Researcher: The starting design is a nanobody against a baseplate assembly protein from Gammaproteobacteria.

The nanobody sequence is: EVQLAESGGGLVEPGGSLRLSCAASGRGVRILAMGWGRQAPGKQRELVATILEDGSSKYVDSVKGRFTISRDNAKNTVYLQMNSLKPEDTAVYYCNAIIQDSSGTFALSWGQGTQVTVSS

The target sequence is: MHGVDRYSGRVLDDVEHVKQSIKDILTTPIGTRVQLRAYGSRLFEYIDKPMNNENVIQIILASAEAIDTWEPRVKLTRVLPTVSDSGRLNIDVEFTYQPNGKPAQLRGVML

Here is the predicted structure of the unmutated complex.
């Protein structure tokens, strides 16, 4: 199954289509997709908050919940939040791509 | 690097109880939170319960009043007491931990899972 990268128009392979899906899930605030209002993540609630232990826990849980709910081709194994040089929330994820059983990762999901 | 070892799964009749345990171990890590998720047949994994270092806890609505999460901080062990079990609780239950490693990096890690089956 091949998708089209919405930013470049290039054909994506199956793993790259899944990475695009994960990025879309994490960066879409819940309630903003007209025909699927539960879609997305709660990460929007934390983007301007300090990276203390309490907020990190919530960021990680929100990321895991969103990906586990909306991307069935992925078995999530790790979620790694950081703050970019510009002060923006960055999420890296590690997962198993279930159709082939191989590990994969997506870096640099900026909110 | 944290290792999570789950135990306590099994077969139980509806209305029955089970207690799951998960021990966390690892050098150079601080465990900020532990919890449980579950994956039922044909469904996506959902978070079930989370407990923080101070003992405060949160649950998914479907298990409130039936499941209790607790933590032994000295042993880095989390427990899930599951009462009044229903067939829809049938799932693989995965332990998770939110850690901070020696470099200060935060991560979520999952265990291997333990099967819980609720059936007549």
């Amino acid at each position: 199954m091949h998708g089209v990268d919405r930013y470049s128009g290039r054909v994506l392979d199956d793993v790259e289509h899944v990475k695009q899906s994960i990025k879309d899930i994490l960066t879409t605030p819940i309630g903003t997709r007209v025909q699927l209002r539960a879609y997305g993540s709660r990460l929007f609630e934390y983007i301007d908050k300090p990276m203390n232990n309490e907020n990190v826990i919530q960021i990680i849980l929100a990321s895991a919940e969103a990906i586990d709910t909306w991307e069935p081709r992925v078995k999530l194994t790790r979620v790694l939040p950081t703050v970019s040089d510009s002060g923006r929330l960055n999420i890296d994820v590690e997962f198993t791509y279930q159709p082939n059983g191989k590990p994969a990762q997506l870096r640099g999901v900026m909110l | 690097e944290v290792q999570l070892a789950e135990s306590g799964g099994g077969l139980v009749e509806p209305g029955g109880s089970l207690r799951l345990s998960c021990a966390a171990s690892g050098r150079g890590v601080r465990i900020l939170a532990m919890g449980w998720g579950r994956q039922a047949p044909g469904k996506q994994r959902e978070l079930v319960a989370t407990i923080l270092e101070d003992g405060s806890s949160k649950y998914v609505d479907s298990v409130k009043g039936r499941f209790t999460i607790s933590r032994d901080n000295a042993k880095n062990t989390v427990y899930l007491q599951m009462n009044s079990l229903k067939p829809e609780d049938t799932a693989v239950y995965y332990c998770n931990a939110i850690i901070q490693d020696s470099s200060g990096t935060f991560a979520l890690s999952w265990g291997q899972g333990t099967q819980v089956t609720v059936s007549s």

How does the nanobody sit?

Modeller: Every structure and binding effect described here is a computational prediction, not a measurement. Numbering is sequential along each chain, with no antibody scheme.

The binder's L32 in CDR1, L52 in CDR2, and I98, F106 and L108 in CDR3 cover a mostly hydrophobic helical surface formed by target N53, V56, I57, I60 and L61. Along a target strand, binder A107 meets L80, binder W110 meets T77, and the backbone of binder L108 hydrogen-bonds to that of V79. Elsewhere in the framework, Q44 lies against target D68, T69 and P72, R45 forms a salt bridge with target D68, and Y94 hydrogen-bonds to target K75.

Researcher: What does the replacement L108M in CDR3 do?

Modeller: It is predicted to improve binding, and this variant becomes the parent sequence. Like leucine, methionine rests on target I60 and keeps the backbone hydrogen bond with V79. The unchanged contacts don't explain the gain, though a flexible, unbranched chain may fit more easily.

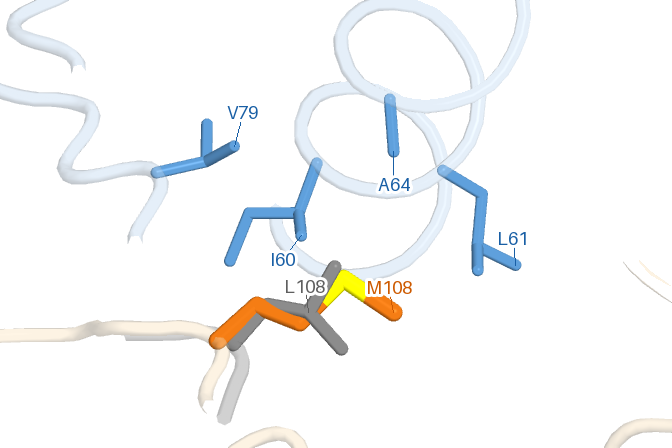
L108M, with the old side chain in gray, the new one in orange, and target I60, L61, A64 and V79 in blue. Each close-up shows one of several predicted models, with close polar atoms joined by dashes; the text goes by what most predictions agree on, which may be fewer bonds.

Researcher: And A107Y, next door?

Modeller: This variant is a better predicted binder, so Y107 joins M108 in the parent sequence. Alanine already touches target R78 and L80, and tyrosine has the same partners. Its broad ring probably covers more of the leucine and the long arginine side chain than a methyl group can.

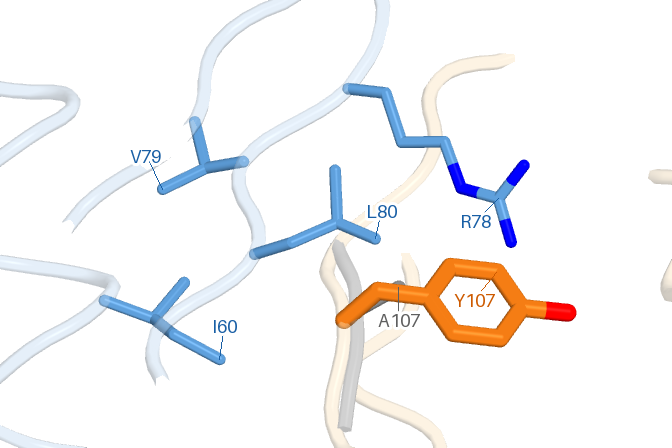
A107Y beside target I60, R78, V79 and L80.

Researcher: How does M108V fare?

Modeller: It comes out far behind in the prediction. Valine still meets target I60 and adds contacts with R78 and V79, but the backbone hydrogen bond to V79 disappears. Binder Y94 also loses its bond to target K75, and binder W110 leaves V79, although binder A33 now reaches I57. Branching so close to the backbone may disturb the pairing with the target strand. M108 stays.

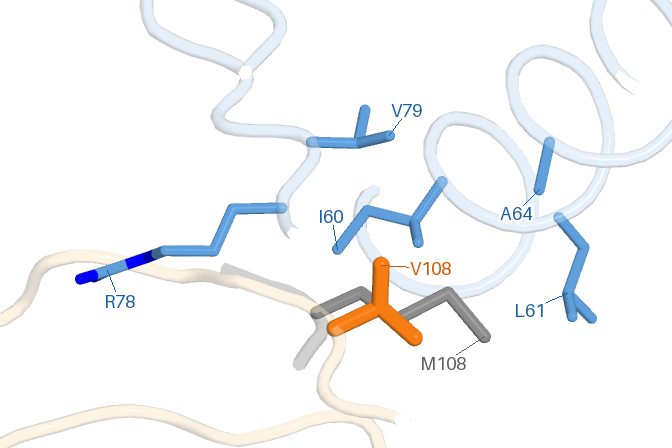
M108V among target I60, L61, A64, R78 and V79.

Researcher: What about Y107H?

Modeller: That replacement is predicted to weaken binding. Histidine keeps tyrosine's contacts with target R78 and L80 and adds a hydrogen bond to R78. The bond apparently doesn't make up for a smaller, more polar ring, and tyrosine is retained.

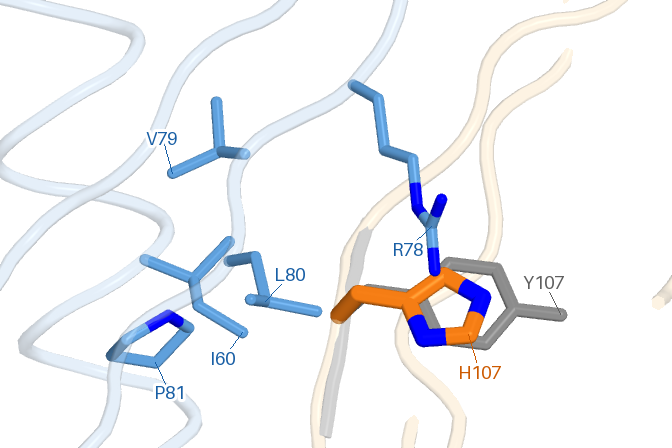
Y107H with target R78, V79, L80 and P81.

Researcher: What happens with A33R in CDR1?

Modeller: The variant is a poorer predicted binder and is set aside. Alanine has no consistent target contact, whereas arginine reaches target L61. Binder F106 gains a contact with N53, and binder W110 a backbone bond with T77. However, binder L47 and L52 come away from target E65 and I57, and binder Q44 loses its bond to the T69 backbone. Accommodating the long, charged chain may shift the whole interface.

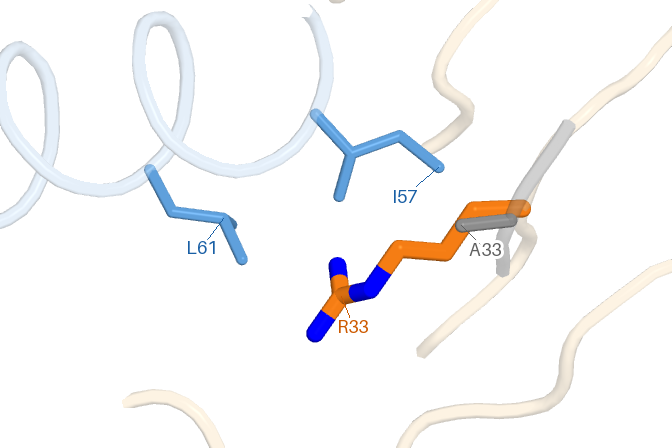
A33R near target I57 and L61.

Researcher: And Y107E?

Modeller: It is predicted to impair binding, so Y107 remains. Glutamate still lies against target R78 and L80 and forms a salt bridge with R78. Exposed charge pairs often yield little because both partners must shed water, and a carboxylate probably suits L80 less than an aromatic ring does.

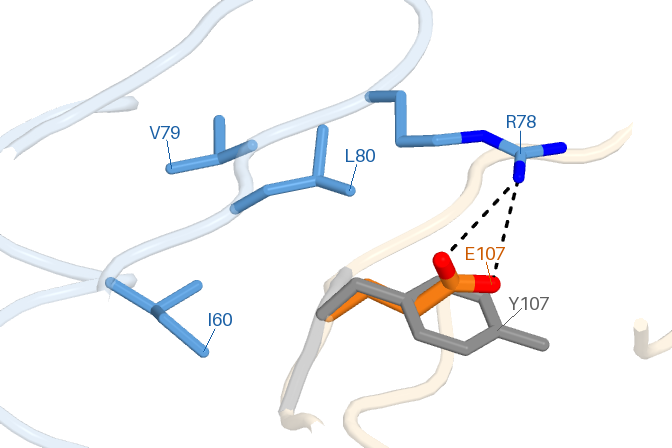
Y107E alongside target I60, R78, V79 and L80.

Researcher: What does S109R do in CDR3?

Modeller: It is predicted to destabilize the complex, and serine is kept. Serine only grazes target T77, while arginine lies against target R78. That brings two positive charges together, although the added bulk beside the strand could be the problem in itself.

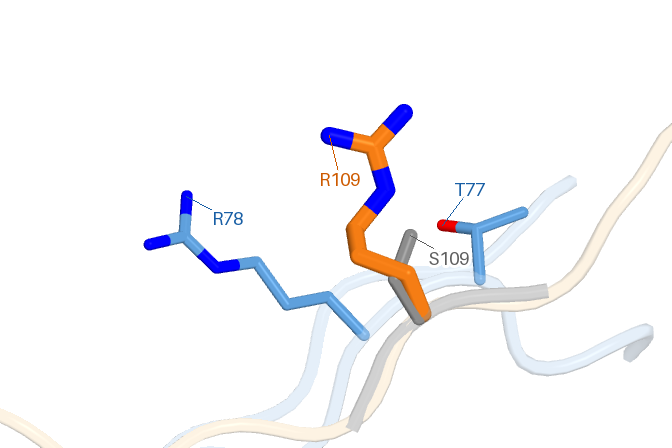
S109R next to target T77 and R78.

Researcher: How about L52I in CDR2?

Modeller: Predicted binding is essentially unchanged. Both isomers touch target I57, and binder Q44 picks up a hydrogen bond to the target's D68 backbone without evident benefit. This contact seems tolerant of a different branching pattern. The parent sequence keeps leucine.

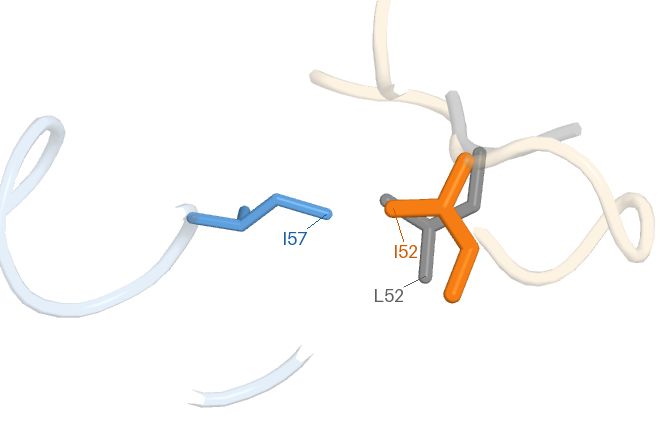
L52I beside target I57.

Researcher: What is the effect of I98F in CDR3?

Modeller: It is predicted to weaken binding greatly. Isoleucine sits against target I57, I60 and L61, and phenylalanine meets the same residues. But binder R45 loses its salt bridge with D68, and binder W110 loses target A64 and V79, even as binder Q44 gains a bond to the D68 backbone. The larger, rigid ring may prevent the neighbouring surfaces from closing together. I98 stays.

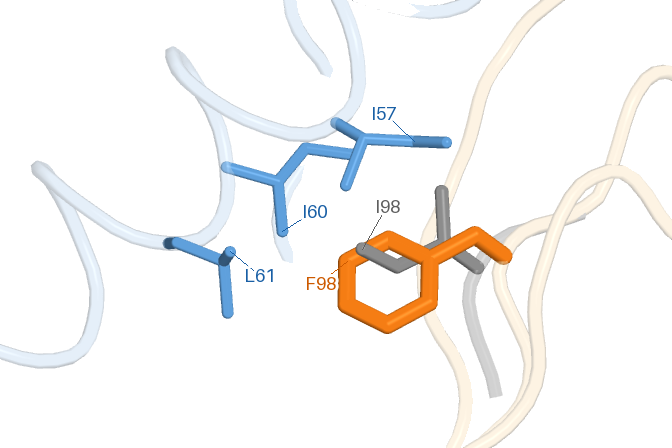
I98F with target I57, I60 and L61.

Researcher: And L32Y in CDR1?

Modeller: This variant is a much poorer predicted binder and is dropped. Tyrosine keeps leucine's partners, target N53 and I57. Nearby, binder F106 gains N53 while binder L52 loses I57. The ring may crowd this part of the helix, though those small changes don't fully explain so large an effect.

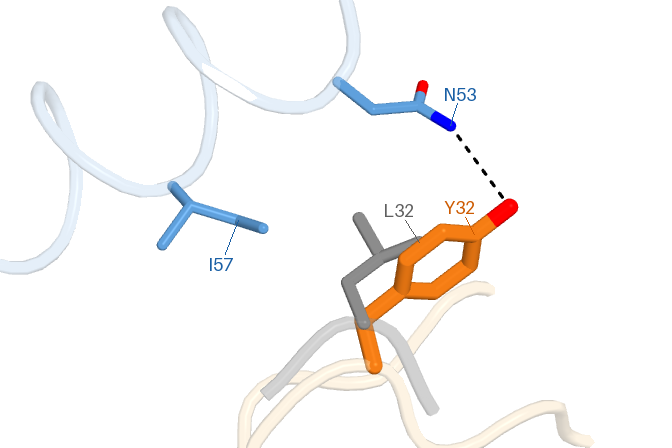
L32Y near target N53 and I57.

Researcher: What comes of I98W?

Modeller: It comes out far behind the parent sequence in the prediction. The variant has no reliably modelled placement, so its contacts can't be described. Tryptophan is plausibly too large for the space isoleucine occupies against target I57, I60 and L61.

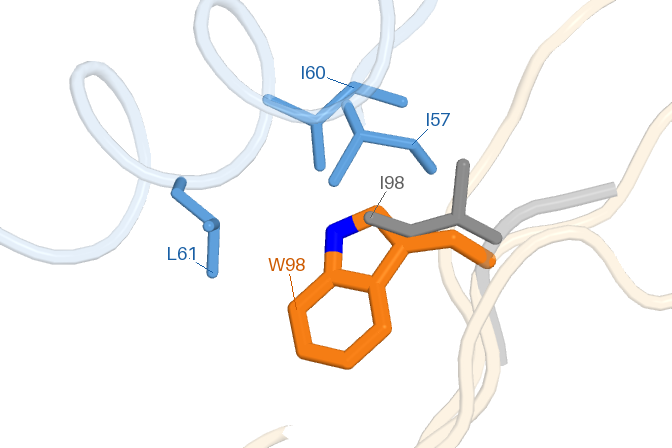
I98W shown with target I57, I60 and L61.

Researcher: And I98A?

Modeller: That replacement is predicted to impair binding severely. Alanine only brushes target I57 and I60 and no longer reaches L61. Binder R45 gains some contact with target D68, but this apparently can't compensate for leaving the hydrophobic patch underfilled. Isoleucine is retained.

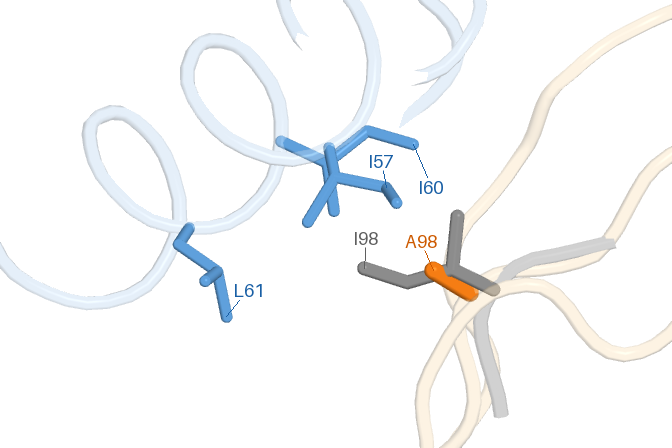
I98A facing target I57, I60 and L61.

Researcher: How does F106V in CDR3 compare?

Modeller: It comes out about level in the prediction, and the parent sequence is unchanged. Valine touches target V56 just as phenylalanine does, and binder Q44 gains the bond to the target's D68 backbone. The aromatic ring seems to be dispensable here.

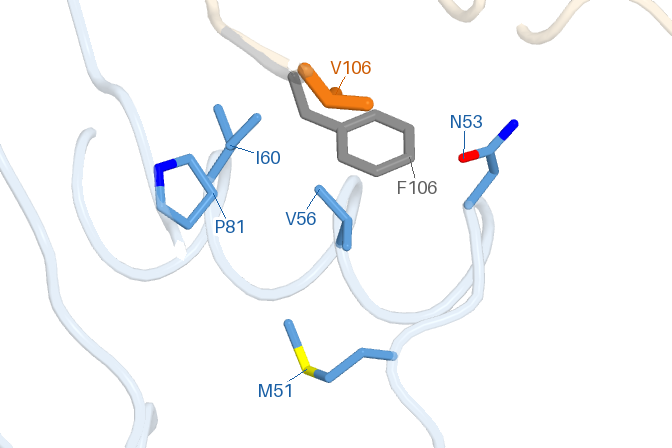
F106V among target M51, N53, V56, I60 and P81.

Researcher: What about L52T?

Modeller: It makes no clear difference to predicted binding, so leucine stays. The smaller, more polar threonine scarcely reaches target I57, where leucine makes a steady contact. That suggests this particular contact contributes little.

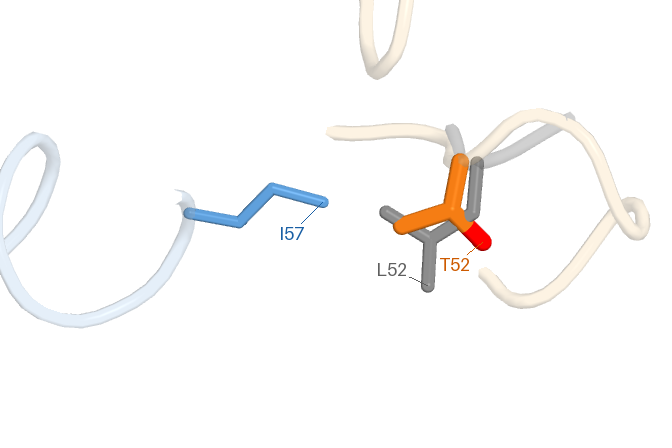
L52T near target I57.

Researcher: What does I98L do?

Modeller: It is predicted to destabilize the complex substantially, and it is not adopted. Leucine keeps target I57 and I60 but loses L61. New contacts from binder Q44, T105 and F106 to target T69, L80 and N53, respectively, don't rescue it. Since leucine and isoleucine have the same size and similar hydrophobicity, shape is the likely difference.

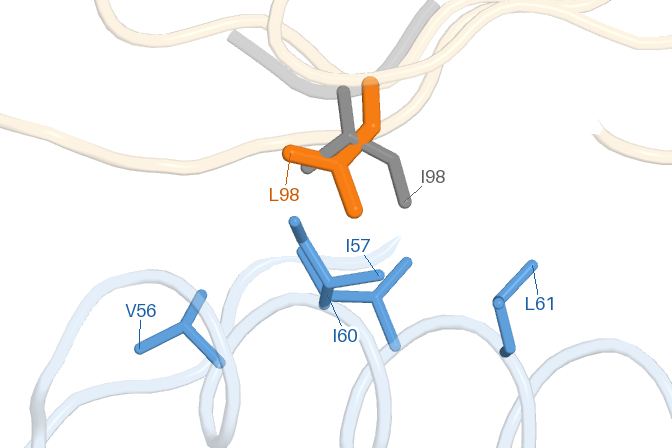
I98L with target V56, I57, I60 and L61.

Researcher: And S109Y?

Modeller: The result is a far poorer predicted binder. Tyrosine trades serine's faint contact with target T77 for one with R78. Binder W110 loses target A64 and V79, although binder A33 and Q44 gain I57 and T69. Both arginine and the uncharged tyrosine fall behind here, which points to bulk as a shared problem. S109 remains.

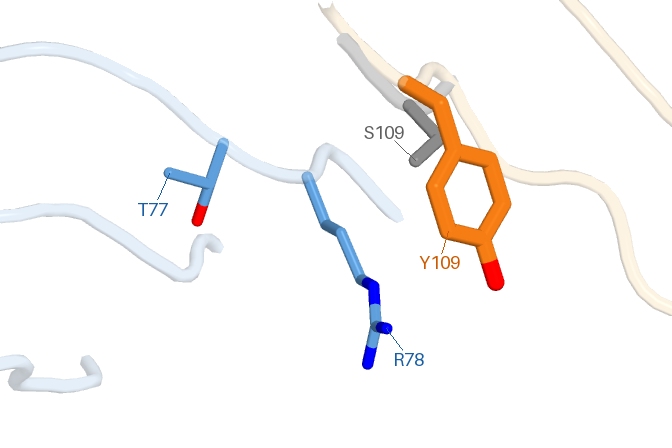
S109Y beside target T77 and R78.

Researcher: How does Y107T turn out?

Modeller: It comes out behind in the prediction. Threonine touches target R78 and hydrogen-bonds to both R78 and the V79 backbone, and binder R45 gains contact with target D68. Tyrosine's contact with L80 is lost, however. As with histidine and glutamate, added polar interactions seem to be worth less than broad coverage, and tyrosine is kept.

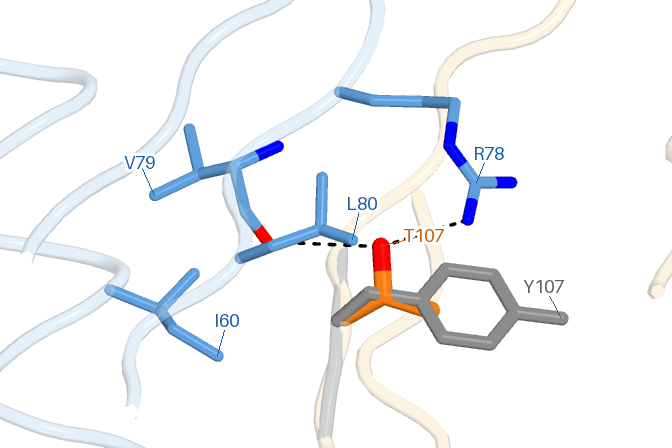
Y107T alongside target I60, R78, V79 and L80.

Researcher: What about F106N?

Modeller: It is predicted to strengthen binding, and the variant becomes the parent sequence. Asparagine keeps the contact with target V56, and the gains appear elsewhere. Binder Q100 hydrogen-bonds to target N53, binder T105 meets L80, and binder Q44 bonds to the D68 backbone. That Q44 bond also appears in variants that don't improve, so it is unlikely to be the explanation alone. Asparagine may instead allow a CDR3 conformation that phenylalanine and valine favor less.

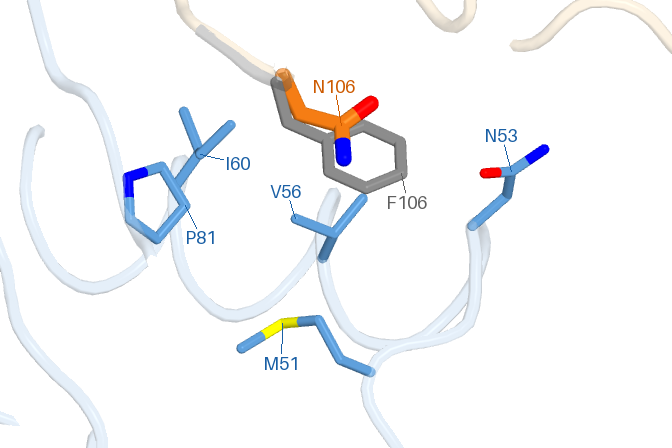
F106N among target M51, N53, V56, I60 and P81.

Researcher: Which design is best overall?

Modeller: The one carrying F106N, A107Y and L108M. It is a far better predicted binder than the starting design, and its interface is modelled with confidence.

Its sequence is: EVQLAESGGGLVEPGGSLRLSCAASGRGVRILAMGWGRQAPGKQRELVATILEDGSSKYVDSVKGRFTISRDNAKNTVYLQMNSLKPEDTAVYYCNAIIQDSSGTNYMSWGQGTQVTVSS

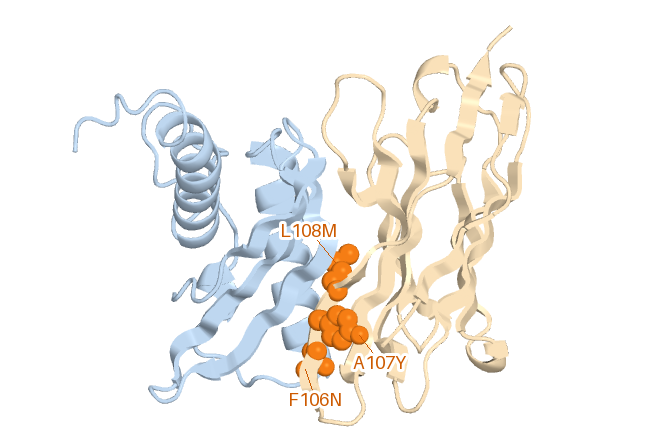
The final complex, with the target in pale blue, the binder in pale orange, and the side chains that differ from the start as orange spheres.

Researcher: So what does this target want from a binder?

Modeller: The predictions favor a close hydrophobic fit on the target helix, together with backbone pairing along the adjacent strand. Binder position 98 appears especially demanding. Isoleucine fits target I57, I60 and L61, while alanine, leucine, phenylalanine and tryptophan all fall far behind. At binder 108, methionine is favored, resting on target I60 with its backbone bonded to V79. At 107, the preference is for tyrosine spread across target R78 and L80. At 106 it is for asparagine, possibly through its effect on the loop.

Around these, the predictions favor keeping leucine at binder 32 and small residues at 33 and 109, while 52 accepts leucine, isoleucine or threonine. The framework's Q44, R45, L47, Y94 and W110 complete the modelled interface, though no replacement tests them directly.

They argue against valine at 108, tyrosine at 32, bulky side chains at 33 or 109, and giving up the tyrosine at 107 for an extra hydrogen bond or salt bridge. On this surface, a new contact is best judged alongside the existing ones it displaces.